# Reading a nanobody interface on a UPF0033 protein

The target, a cyanobacterial UPF0033 domain-containing protein: MSDSPLSEHNYNNNQPFIADAHLDLRGTPCPINFVRTKLKLEQMPPNSLLEVWLDPGEPVEQVPDSLVMEGYQLESIEERQEFFSLLIRRPTSLSIMER

The starting nanobody: QVQLVESGGGLVQAGGSLRLSCAASGRTSSIVLMGWYRQAPGKQRELVAAILLASITDYGDFVKGRFTISRGNAKNTVYLQMNSLSVEDTAVYYCAAAGRFELGPGGYFGTPFDYWGQGTQVTVSS

Modelled complex:
Amino acid sequence: MSDSPLSEHNYNNNQPFIADAHLDLRGTPCPINFVRTKLKLEQMPPNSLLEVWLDPGEPVEQVPDSLVMEGYQLESIEERQEFFSLLIRRPTSLSIMER
Amino acid sequence: QVQLVESGGGLVQAGGSLRLSCAASGRTSSIVLMGWYRQAPGKQRELVAAILLASITDYGDFVKGRFTISRGNAKNTVYLQMNSLSVEDTAVYYCAAAGRFELGPGGYFGTPFDYWGQGTQVTVSS
């Protein structure tokens, strides 16, 4: 059961924190979890928001750092019971992200 | 749940350097954000520096490259290296931590911190 504080309602044009997709990467090691996150974000429209679930330890310590270094916007991190929920936005202003 | 203990404060001459340390204990595995605040007499508390996870950092504008926040080898310790100190840096410095992060209007500075230390005095003499 997901935690409700990040359960955001879909509206046509007023959803700055709508998760447009979800990717469960628990059990997925680095760097595969990072690569899968990037590939998913590249399949989504600019300014889209992706929710990613990551294990504690290396995944939550490394994946957000790597994404920020590549220009993605980290919107939030929240600890759930035994994993972390990450909200990552595909920016509209980076030329490589628009492609 | 989480306790924060600052150390390293003291008296230093203008132009000098000081390194503050903050050790977290208790349920530290949930901490994702740590930072330093300061408060001078008669002034509002202001954020000095913050570090998210291992290496994502941000600084108050007044820092101007003089201070560096970092994590220790054990991820439950954070340091503030303060160089080129002036009398205007005289304040009580507080360590703070949070088990969550949300990007706000002030970027990483906008996240509310849940845990606070008791503070350590830094006094810069002219």

The target site spans a helix (Val60 to Val68), a strand (Gln73 to Glu79), the following loop and Phe84. All structures and outcomes here are computed predictions, not assay results.

Numbering is sequential along each chain, not an antibody scheme. Substituted residues are always the binder's, and the residues they touch are the target's.

## 1. Leu52 to Asp, Ser55 to Val

In CDR2, Leu52 rests on Leu74 and Ser55 hydrogen-bonds to Asp65. Carrying both substitutions, the binder is predicted to attach less firmly. No reliable pose emerges, so contacts cannot explain why.

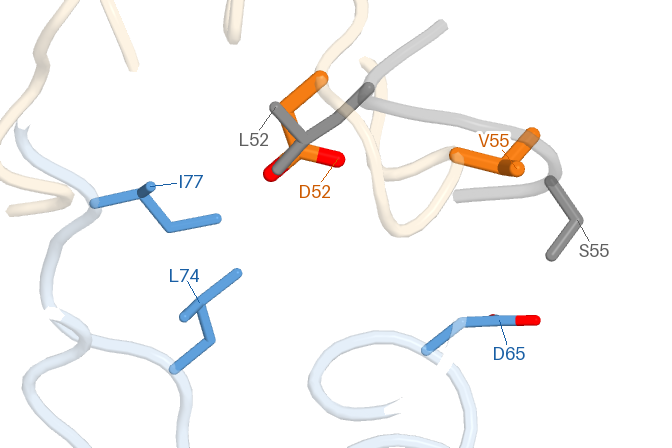
Leu52 to Asp and Ser55 to Val, old side chains gray and new orange, with target Asp65, Leu74 and Ile77 in blue. Here and below, any dashes link polar atoms that lie close in one sampled model; the discussion ignores those that don't recur across predictions.

## 2. Leu52 to Val, Phe101 to Tyr

Leu52 meets Leu74, while CDR3's Phe101 covers Leu74, Glu75 and Ser76 and pairs backbones with Ile77. With both substitutions in place, predicted binding stays about level. Val52 makes little contact, but Tyr101 keeps the backbone bond, which may matter more.

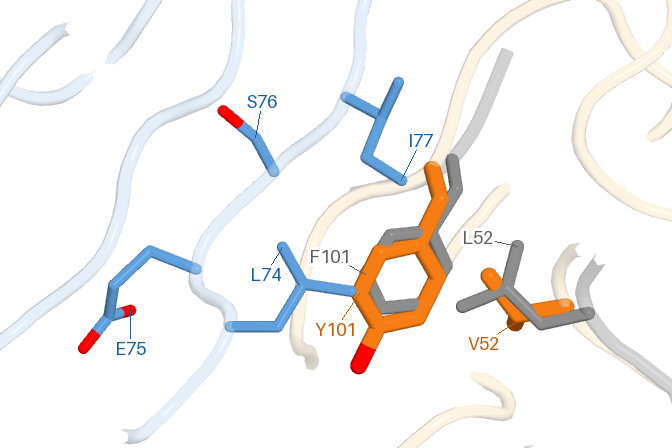
Leu52 to Val and Phe101 to Tyr beside target Leu74 through Ile77.

## 3. Ile56 to Lys, Leu103 to Pro

CDR2's Ile56 sits against Asp65 and Val68. CDR3's Leu103 lies on Gln73 and Glu75, pairing backbones with the latter. This mutant is predicted to underperform the running best. Its pose is uncertain, but proline lacks an amide hydrogen and could disrupt that pairing.

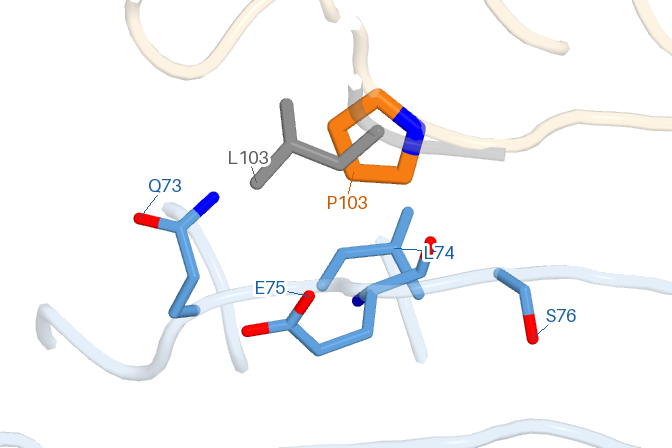
Leu103 to Pro, laid onto the earlier pose, with target Gln73 through Ser76.

## 4. Ser29 to Phe, Leu53 to Met

CDR1's Ser29 grazes Phe84, and CDR2's Leu53 contacts Pro64 and Ile77. The mutant is expected to be about as able to bind. Phe29 stays peripheral, while Met53 swaps Pro64 for Val60 and Glu61, apparently an even trade here.

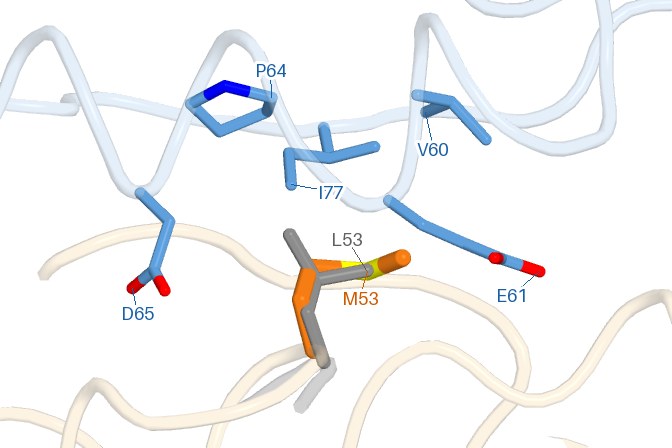
Leu53 to Met among target Val60, Glu61, Pro64 and Ile77.

## 5. Val32 to Ile, Ala54 to Arg

CDR1's Val32 leans on Phe84, and CDR2's Ala54 brushes Asp65. The prediction is tighter binding, making this the running best. The pose shifts and Ile32 adds Ile77, while Arg54 only skims Glu61 and Gln62. Fuller hydrophobic packing and a positive charge near the acidic helix could both help.

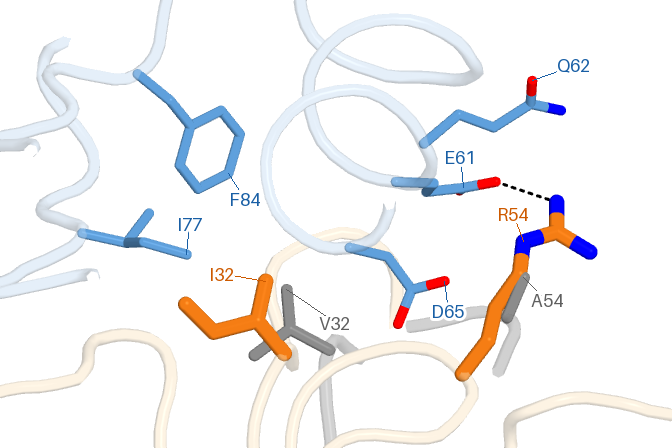
Val32 to Ile and Ala54 to Arg with target Glu61, Asp65, Ile77 and Phe84.

## 6. Ser30 to Arg, Glu102 to Arg

CDR1's Ser30 hardly reaches Glu79 and Phe84, and CDR3's Glu102 has only faint contacts, including Glu8 and Glu75. Carrying both arginines, the binder is predicted to attach more firmly, and both are kept.

In a shifted pose, Arg30 salt-bridges Glu79, bonds to the Gln81 backbone and lies against Pro56 and Phe84. Arg102 meets Phe17 and the Gln15 backbone. Both plausibly suit this acidic surface.

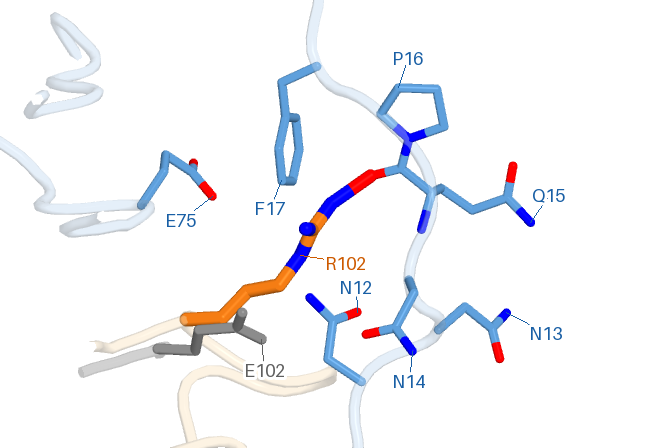
Glu102 to Arg near target Gln15, Phe17 and Glu75.

## 7. Leu53 to Met, Leu103 to Gly

Leu53 now rests on Pro64, and Leu103 on Gln73 and Glu75. With these substitutions, predicted binding falls sharply. The pose shifts, and Gly103 keeps only the backbone bond. Met53 repeats its tolerated contacts from mutant 4, so lost leucine packing is the likelier cause.

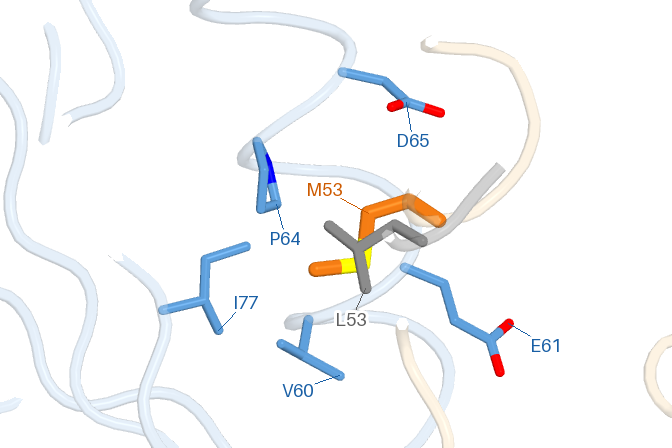
Leu53 to Met beside target Val60, Glu61, Pro64 and Ile77.

## 8. Ile56 to Tyr, Arg102 to Ile

Ile56 contacts Asp65 and Val68, while Arg102 engages Gln15 and Phe17. This mutant is predicted to trail the running best by a wide margin. Tyr56 adds hydrogen bonds to Asp65, but Ile102 makes little contact, the pose shifts, and binder Phe101 loses its packing against Ser76 and Ile77. Those losses probably outweigh the new bonds.

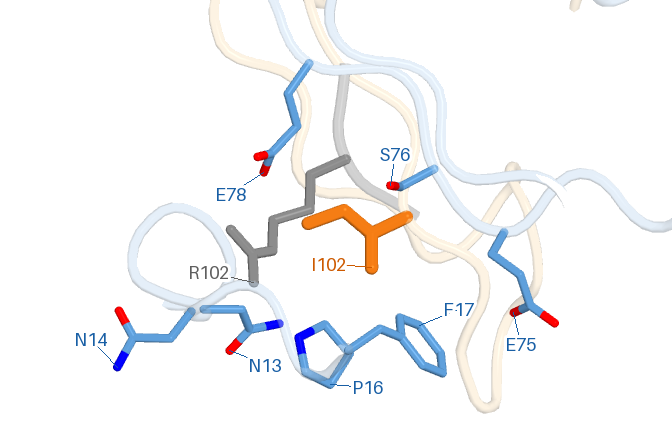
Arg102 to Ile near target Phe17, Glu75, Ser76 and Glu78.

## 9. Arg54 to Ser, Leu103 to Gly

Arg54 now salt-bridges Asp65, and Leu103 covers Gln73 and Glu75. The pair is expected to leave the binder less able to bind. Ser54 hydrogen-bonds to Asp65 instead, Gly103 retains just its backbone bond, and binder Phe101 stops packing against Ile77. Thinner strand coverage is again a suspect.

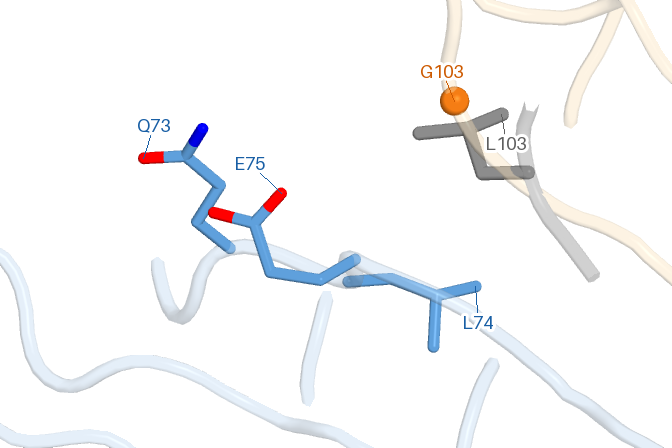
Leu103 to Gly opposite target Gln73, Leu74 and Glu75.

## 10. Ile32 to Tyr, Leu52 to Gln

Ile32 nestles against Ile77 and Phe84, while Leu52 now only grazes Asp65, Leu74 and Ile77. The prediction is much looser binding. The nanobody docks differently, with Tyr32 on Leu74 and Ile77 and bonded to the Val60 backbone, and Gln52 scarcely engaged. Tyrosine may be too bulky for the earlier fit.

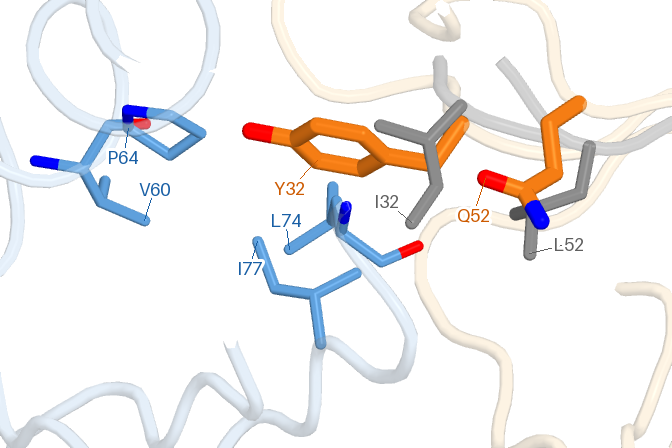
Ile32 to Tyr and Leu52 to Gln, the old binder laid onto the new pose, with target Val60, Leu74 and Ile77.

## 11. Arg54 to Val, Pro105 to Asn

Arg54 pairs with Asp65, and CDR3's Pro105 brushes His9. Carrying these substitutions, the binder is predicted to attach less firmly. Val54 merely skims Glu61, and Asn105 finds no lasting partner. Losing the Asp65 contact or proline's stiffness could be responsible.

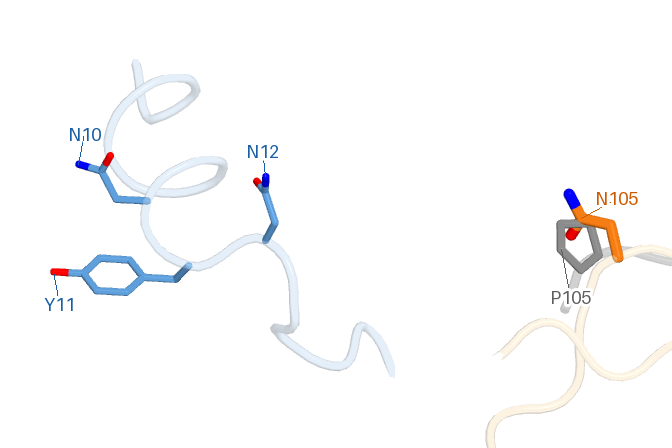
Pro105 to Asn near target Asn10, Tyr11 and Asn12.

## 12. Leu53 to Gly, Ser55 to Thr

Leu53 sits on Pro64, while Ser55 now hardly reaches Asp65. With both substitutions in place, predicted binding rises, giving a new running best. Thr55 bonds to Asp65 through backbone and side chain, and binder Ile56 gains Pro64. Gly53 touches little, but may let CDR2 settle against the helix.

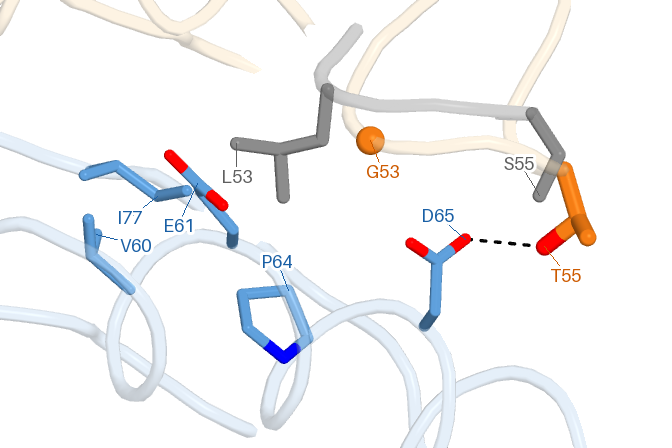
Leu53 to Gly and Ser55 to Thr with target Glu61, Pro64 and Asp65.

## 13. Thr55 to Leu, Leu103 to Lys

Thr55 bonds to Asp65, and Leu103 lies on Gln73 and Glu75. This mutant is predicted to underperform the running best. The backbone bonds survive and Leu55 reaches Met69, but the hydroxyl bond disappears, Lys103 loses Gln73, and binder Ile56 leaves Pro64. Any of these losses could contribute.

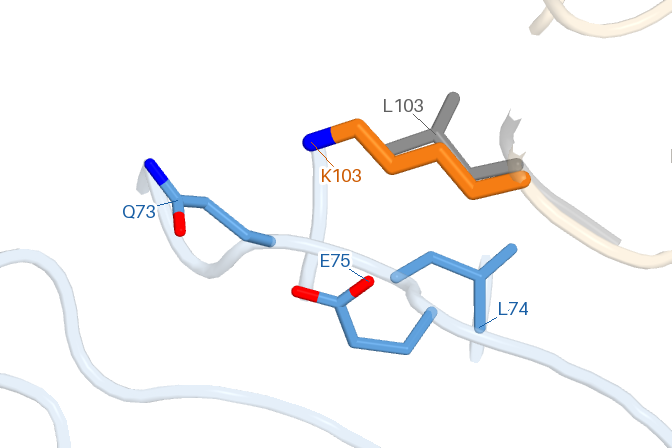
Leu103 to Lys opposite target Gln73, Leu74 and Glu75.

## 14. Arg30 to Ser, Gly53 to Met

Arg30 holds Glu79 and the Arg80 and Gln81 backbones, while Gly53 grazes Glu61 and Asp65. The mutant is expected to be far less able to bind. Ser30 loses those bonds, although binder Arg27 picks up Glu79. Met53 contacts Val60, Glu61 and Ile77, and binder Thr55 loses its backbone bond. Both loops probably suffer.

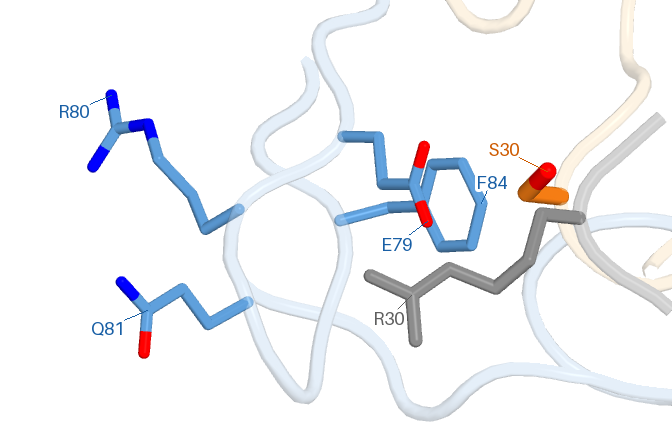
Arg30 to Ser beside target Glu79, Arg80, Gln81 and Phe84.

## 15. Thr55 to Lys, Arg100 to Trp

Thr55 bonds to Asp65, and CDR3's Arg100 skims Ile77 and Glu78. The prediction is much looser binding. In a shifted pose, Lys55 keeps the backbone bond but forms no salt bridge, and Trp100 only brushes Tyr11 and Ile77. Removing the hydroxyl, or the charge near target Glu78, may be costly.

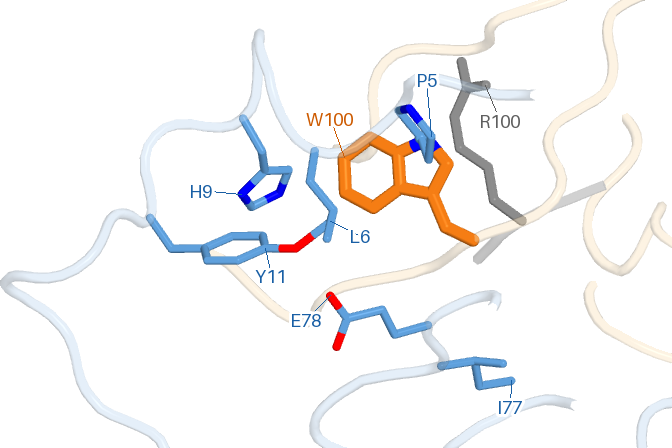
Arg100 to Trp near target Tyr11, Ile77 and Glu78.

## 16. Ile56 to Met, Phe101 to Tyr

Ile56 covers Pro64, Asp65 and Val68, and Phe101 covers Leu74, Ser76 and Ile77. Carrying both substitutions, the binder is predicted to attach less firmly. Tyr101 preserves its contacts and is tolerated in mutant 2, so suspicion falls on Met56, which trades Pro64 for Leu74.

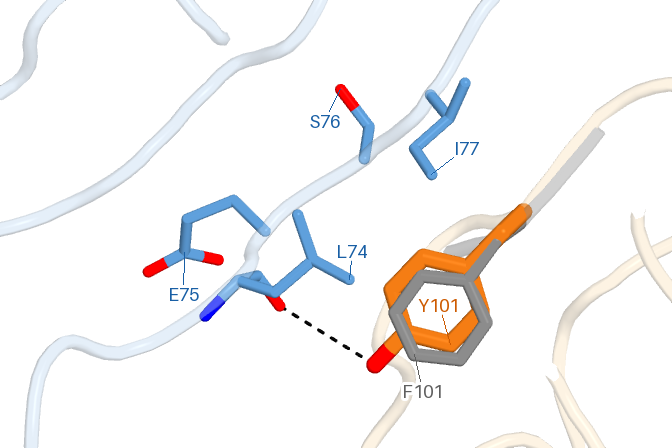
Phe101 to Tyr along target Leu74 through Ile77.

## 17. Arg54 to Tyr, Tyr108 to Arg

Arg54 now bonds to Asp65 through its own backbone, and CDR3's Tyr108 has no stable contact. With these substitutions, predicted binding rises, and both are kept. Tyr54 retains the bond and Arg108 remains unengaged, so the contacts do not explain the gain.

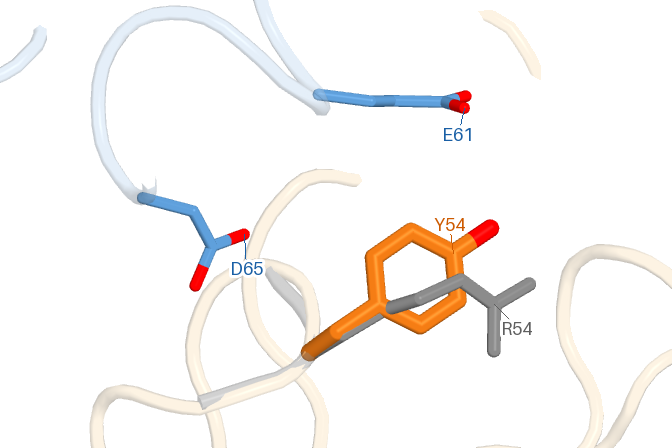
Arg54 to Tyr beside target Glu61 and Asp65.

## 18. Ser29 to Asn, Ile32 to Thr

Ser29 has no lasting partner, while Ile32 contacts Val60, Ile77 and Phe84. The pair is expected to leave the binder far less able to bind. Asn29 just brushes Pro56 and Gly57, and Thr32 loses Ile77. Threonine is probably too small and polar for this patch.

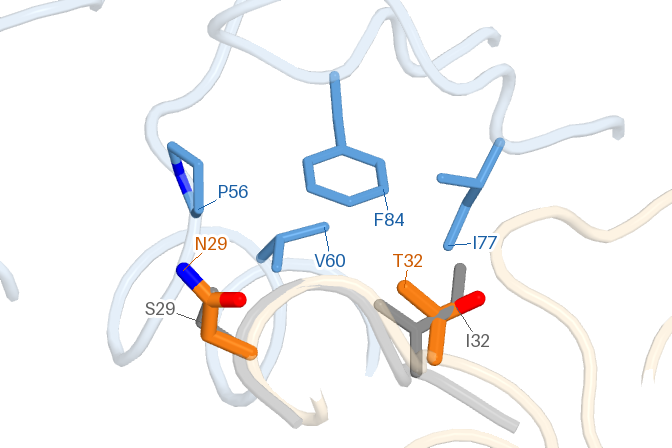
Ile32 to Thr and Ser29 to Asn with target Pro56, Val60, Ile77 and Phe84.

## What this target wants

The overall best is mutant 17, confidently modelled and predicted to bind far better than the start: QVQLVESGGGLVQAGGSLRLSCAASGRTSRIILMGWYRQAPGKQRELVAAILGYTITDYGDFVKGRFTISRGNAKNTVYLQMNSLSVEDTAVYYCAAAGRFRLGPGGRFGTPFDYWGQGTQVTVSS

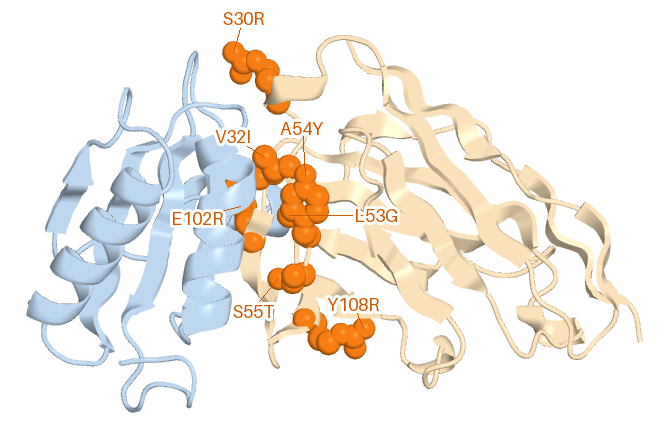
The final complex, target pale blue and binder pale orange, with side chains changed from the start as orange spheres.

This design accumulates the substitutions of mutants 5, 6, 12 and 17. They come in pairs, so individual roles are inferred.

Along the target strand, the predictions favor an aromatic ring at binder position 101 and leucine at 103, combining backbone pairing with side-chain packing. They favor a medium hydrophobe, isoleucine, at 32 against Val60, Ile77 and Phe84, with binder Leu52 also on Ile77. At the helix, they favor glycine at 53 together with threonine at 55 to bond Asp65, and isoleucine at 56 to cover Pro64 and Val68.

Well-placed positive charges complete the modelled interface: binder Arg30, Arg102 and framework Lys75 pair with target Glu79, Glu78 and Glu61, respectively. Charge alone seems insufficient, since mutants with lysine at 55, 56 or 103 all fare worse. The predictions also argue against tyrosine or threonine at 32, glycine or proline at 103, and giving up the arginines at 30 and 102.